Client: A lone histidine sits on a strand among the helices and loops of this site. The target is PTS sugar transporter subunit IIA from a Planctomycetota bacterium, possibly one domain of it, and the binder is a 64-residue minibinder.

The target sequence is: MFRAFPDLRPFLDPTRVVTLSGMLSKREILVAVARSFATHPAIGDHRGWLKALYDREDVTSTGIGGGIAIPHAQHPSIREFALAIARCPYGVDFAAKDGQPVRLLVMMAAPPDDRPTYLKVLAGIAARLNNTKVMEAVLAAGDPHAVIDAFVAT

The starting binder is: MTREEKLEALREIFAEFKEENGVENVPLMGLGEQLVEEVEDEESFEEVKSVYRDAVKEFAEQLQ

This is the structural model for those sequences.
Amino acid sequence: MFRAFPDLRPFLDPTRVVTLSGMLSKREILVAVARSFATHPAIGDHRGWLKALYDREDVTSTGIGGGIAIPHAQHPSIREFALAIARCPYGVDFAAKDGQPVRLLVMMAAPPDDRPTYLKVLAGIAARLNNTKVMEAVLAAGDPHAVIDAFVAT
Amino acid sequence: MTREEKLEALREIFAEFKEENGVENVPLMGLGEQLVEEVEDEESFEEVKSVYRDAVKEFAEQLQ
């Protein structure tokens, strides 16, 4: 099958798949998901990157609607693209434009100065999660490997 | 181009799909807003339009 977007599997890792329960604020969810990147060797300044995530989110919400958010930021200390998948089954107020609570987030840590890849990865994530079968399978998966397999399945 | 002009251009790309298929898609409009925030000049906005059209095409393929 021909695909317009890059394969996302190389950017994923089971240690960056999280399930978060309870009523978390937007800031709390960003911190919790960003923490999953703590051992990723391609991020040299974790606190600086977290600030970049806050700054980007403050411009406009990364909640794209349909229960989906794609928090993202570039940072000079990041050498390789990396993704985290976060599930929030009870929903989080992310100030999404459609007013719906977010149940699924894919957070992107991005190197500076590679805009073409940045745009393609951002759009690729949205295209995957916009498929309701994919979104349902990701939300229902029983472990981190199954989550990743469902997210990248063709 | 202003932010609103960029968004209108993306709405036109989606409108071609909507007219043909008769459906709306909130996450695709949300994606468009995200992509517009990532670019400042006309050359990079052409990249946004290309990427956005590909996302609309992938959604159209899901309907089949």

Consultant: Every structure and outcome here is computed rather than measured. The histidine, target H72, hydrogen-bonds to E38 on the binder's second helix. That helix and the third form most of the interface. Each round changes the binder and compares it with the baseline, the best design so far.

Client: What does E38R do?

Consultant: It ranks about the same and is not kept. Glutamate forms a salt bridge with target R56 besides its bond to H72. Arginine loses both, but bonds to target Q74 and lies against Y118 and L119, which may compensate.

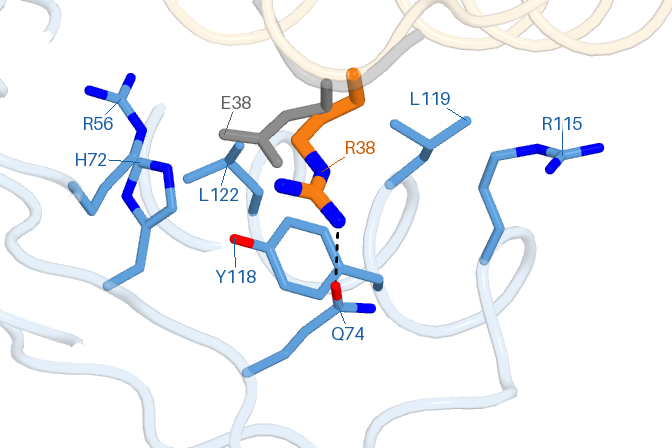
E38R near target R56, H72, Q74 and Y118, with the old side chain gray, the new one orange and target residues blue. These views use one predicted model apiece and draw its polar contacts as dashes; some don't hold up in repeat predictions, and the text doesn't count them.

Client: And E37N, next door?

Consultant: The ranking hardly moves, so E37 stays. Packing against target T60 becomes a hydrogen bond to that loop residue, apparently an even trade.

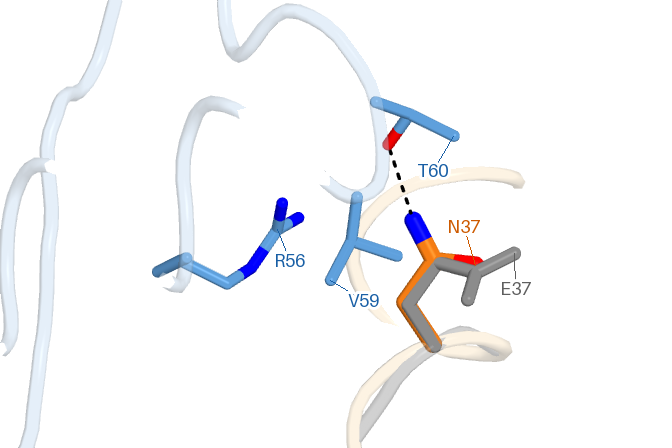
E37N with target R56, V59 and T60.

Client: How does L31F fare?

Consultant: It ranks worse. Leucine, on the second helix, rests against target L122, A123 and A126. Phenylalanine also reaches I64, but binder Q34 loses its hydrogen bonds to target R56 and S61, and binder L35 leaves target L119. The ring may be displacing its neighbors.

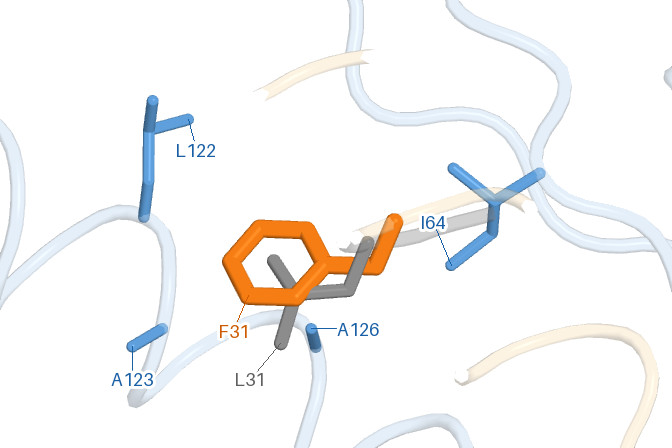
L31F with target I64, L122, A123 and A126.

Client: What about E58L, on the third helix?

Consultant: The calculation has no real preference, and E58 remains. Both side chains lean on target F5, so a more hydrophobic partner seems to add little.

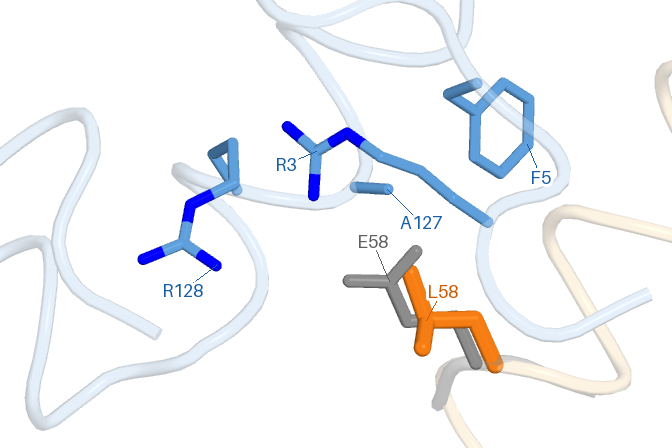
E58L with target R3, F5, A127 and R128.

Client: And F59I?

Consultant: It ranks level with the baseline and is set aside. Isoleucine keeps phenylalanine's contact with target N130 and adds A127, suggesting that a ring is optional here.

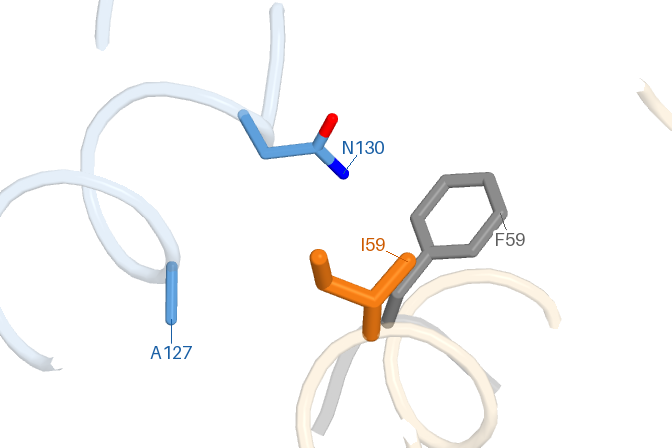
F59I with target A127 and N130.

Client: What happens with L35G?

Consultant: The modelled interface deteriorates sharply. Leucine sits against target L119 and L122, whereas with glycine the binder cannot be placed reliably. Glycine removes that hydrophobic contact and may also loosen the second helix.

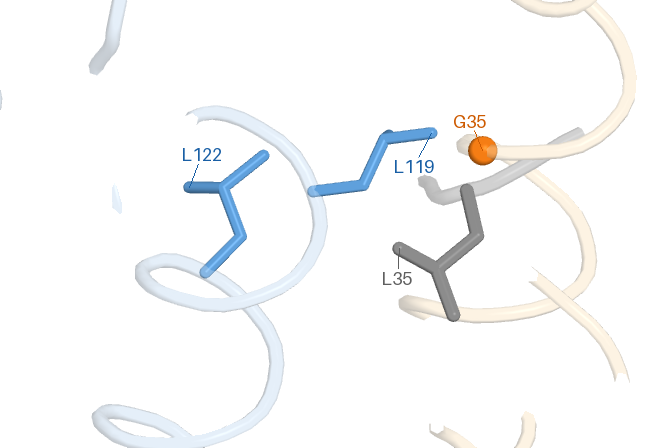
L35G with target L119 and L122.

Client: And L35I?

Consultant: It ranks far lower, although isoleucine still touches target L119 and L122. The contacts don't explain the drop. Branching close to the backbone may suit this helical position poorly, making leucine's shape as important as its hydrophobicity.

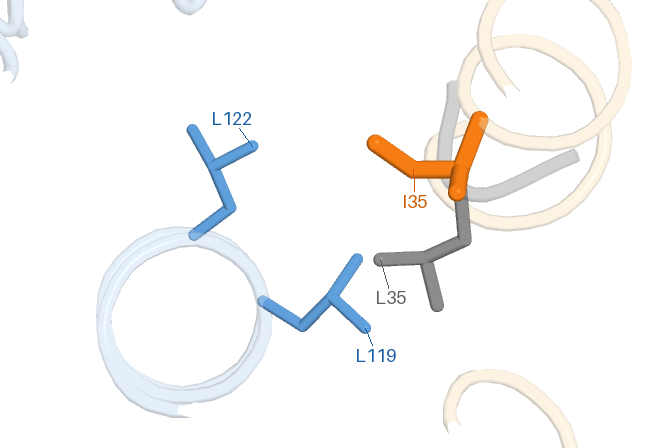
L35I with target L119 and L122.

Client: What does V48A do?

Consultant: It ranks higher and becomes the baseline. Valine, on the third helix, presses on target L119, which alanine only grazes. Binder V39 now reaches L119, V51 reaches target A123 and P27 reaches target I68, though L35 loses target L122. Less bulk may let the binder settle more comfortably.

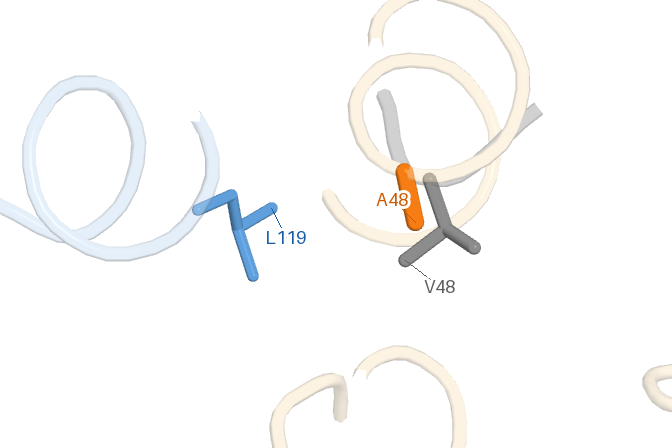
V48A with target L119.

Client: How about E38Y?

Consultant: The calculation disfavors it. Tyrosine hydrogen-bonds to target R56, H72 and Y118, but the salt bridge is gone, and binder Q34 and E37 lose contact with target T62 and T60. Since arginine is tolerated, lost charge alone is an unlikely cause; the rigid ring may fit awkwardly.

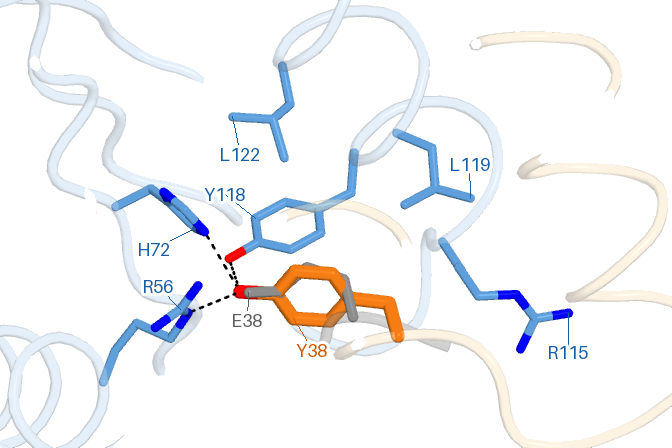
E38Y with target R56, H72, R115 and Y118.

Client: And N25T, in the loop before the second helix?

Consultant: That ranks lower. Both residues hydrogen-bond to target N130, while elsewhere binder V51 loses target A123 and a few contacts appear. These shifts offer no clear explanation.

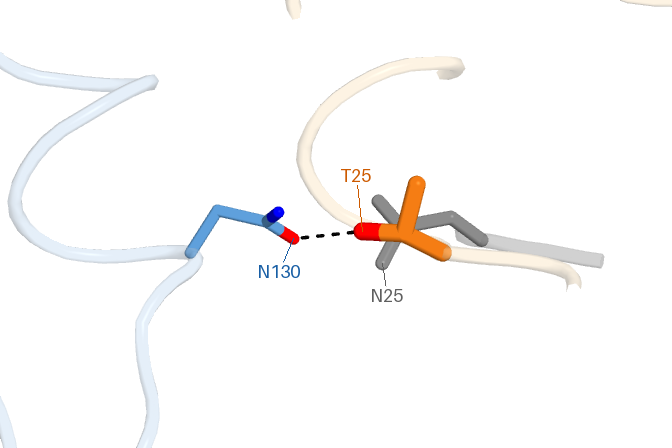
N25T with target N130.

Client: What comes of P27I?

Consultant: The modelled interface improves, and the change joins V48A in the baseline. Proline, early in the second helix, touches target I64, I68 and N130; isoleucine touches G66, I68 and N130. Binder V26 also gains target G65, and F59 gains target A126. A larger hydrophobic side chain may fit better beside this glycine-rich loop.

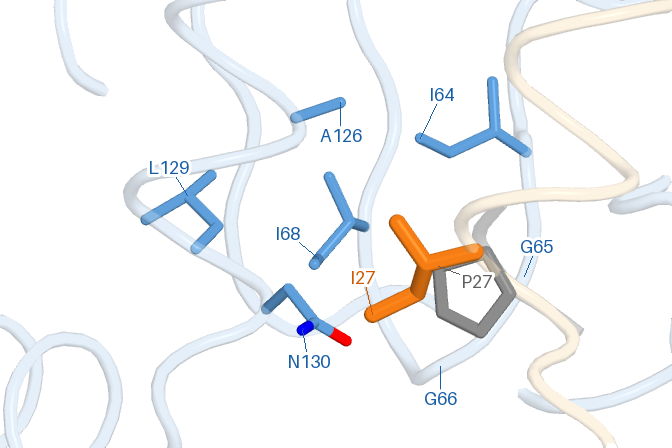
P27I with target I64, G66, I68 and N130.

Client: And E40D?

Consultant: It ranks much the same and is not adopted. In this binder loop, glutamate has no lasting partner, while aspartate forms a salt bridge with target R115. Such a pair, if exposed to water, may contribute little.

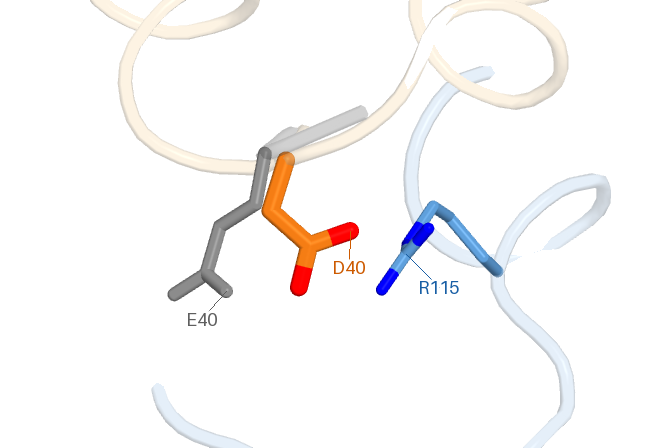
E40D with target R115.

Client: How does V51F do?

Consultant: It ranks worse. From the third helix, either side chain meets target L119 and K120, but with the ring, binder V39, S44 and E58 lose target L119, R115 and F5 respectively. Despite gains elsewhere, the bulk may prop the surfaces apart.

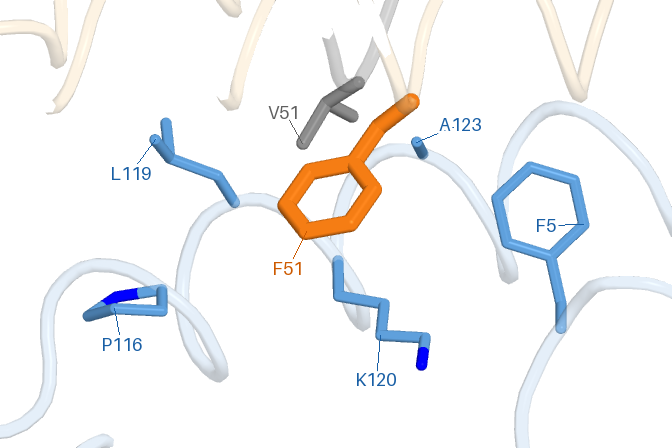
V51F with target L119, K120 and A123.

Client: What about I27A?

Consultant: This change is disfavored by the calculation. Alanine touches only target I64, giving up isoleucine's contacts with G66, I68 and N130. New salt bridges to target R115 appear but seem not to compensate. The result fits a preference for more hydrophobic surface here.

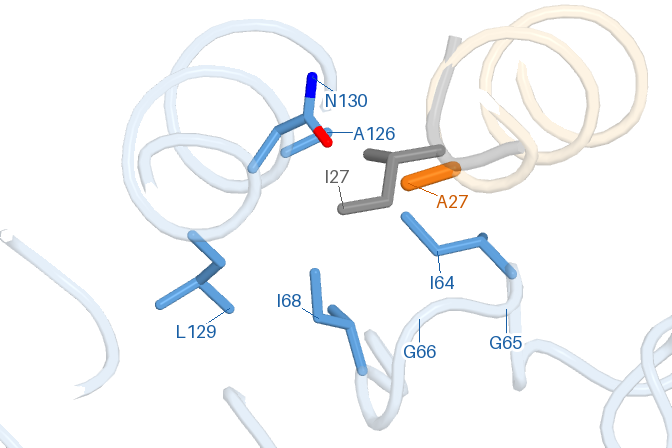
I27A with target I64, G66, I68 and N130.

Client: And E38I?

Consultant: The ranking is essentially unchanged, so glutamate stays. Isoleucine gives up the salt bridge and hydrogen bonds, yet nestles against target H72, R115, Y118 and L119, while binder Q34 picks up a bond to H72. Packing can apparently replace the polar network.

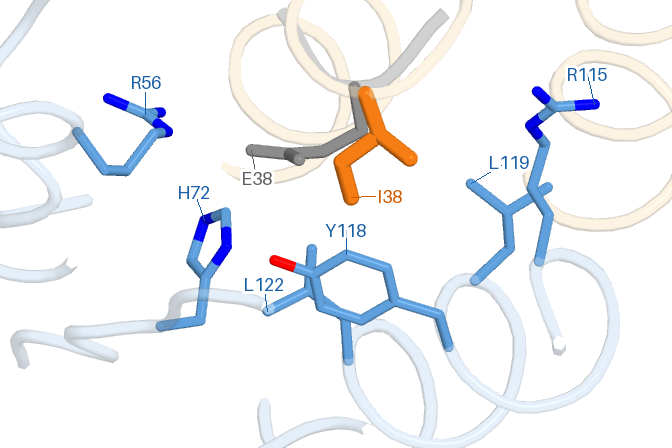
E38I with target R56, H72, R115, Y118 and L119.

Client: What does G30T do?

Consultant: It ranks better and is carried forward. Glycine, in the second helix, scarcely reaches target I64, whereas threonine rests against it. That added contact plausibly accounts for the gain, even though binder I27 loses target G66 and I68, and S44 loses target R115.

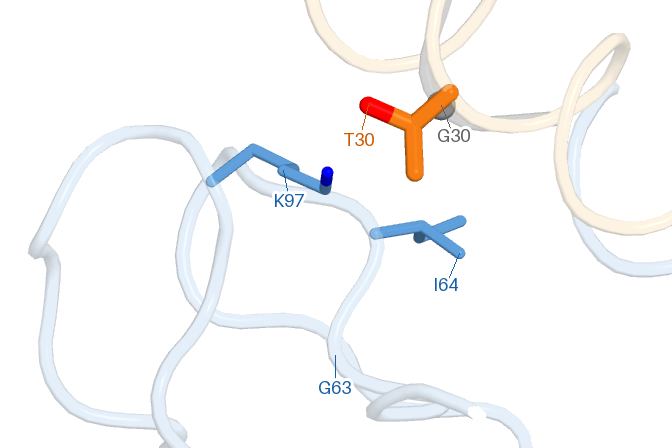
G30T with target G63, I64 and K97.

Client: Which design is best overall?

Consultant: The one combining V48A, P27I and G30T. It ranks far higher than the start, and its interface is predicted with confidence.

Its sequence is: MTREEKLEALREIFAEFKEENGVENVILMTLGEQLVEEVEDEESFEEAKSVYRDAVKEFAEQLQ

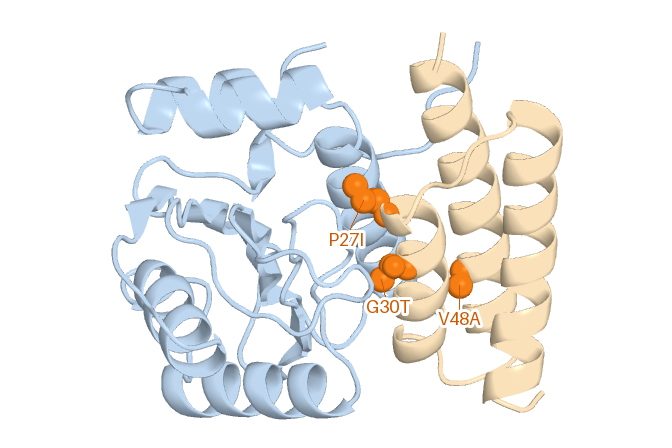
The final complex, with the target pale blue, the binder pale orange and side chains that differ from the start as orange spheres.

Client: So what does this target want from a binder?

Consultant: The predictions favor a close hydrophobic fit along the target helix bearing L119, L122, A123 and A126. Leucine suits binder positions 31 and 35, with 35 especially sensitive. Modest side chains do best nearby: alanine at 48 and valine at 51. Toward the target's glycine-rich loop and N130, the predictions favor more substance: isoleucine at 27, and threonine at 30 against I64.

Around that core, the model keeps binder N25 bonded to target N130, Q34 to R56 and S61, E33 paired with K97, and Q62 bonded near N131. Of these binder positions only 25 is varied, and asparagine is preferred to threonine. Binder E38 links target R56, H72 and Y118, yet arginine or isoleucine serves about equally, and the changes at 37, 40, 58 and 59 make little difference.

The calculation argues against glycine or isoleucine at 35, alanine at 27, and aromatic rings at 31, 38 and 51. An extra hydrogen bond or salt bridge does not by itself promise stronger predicted binding.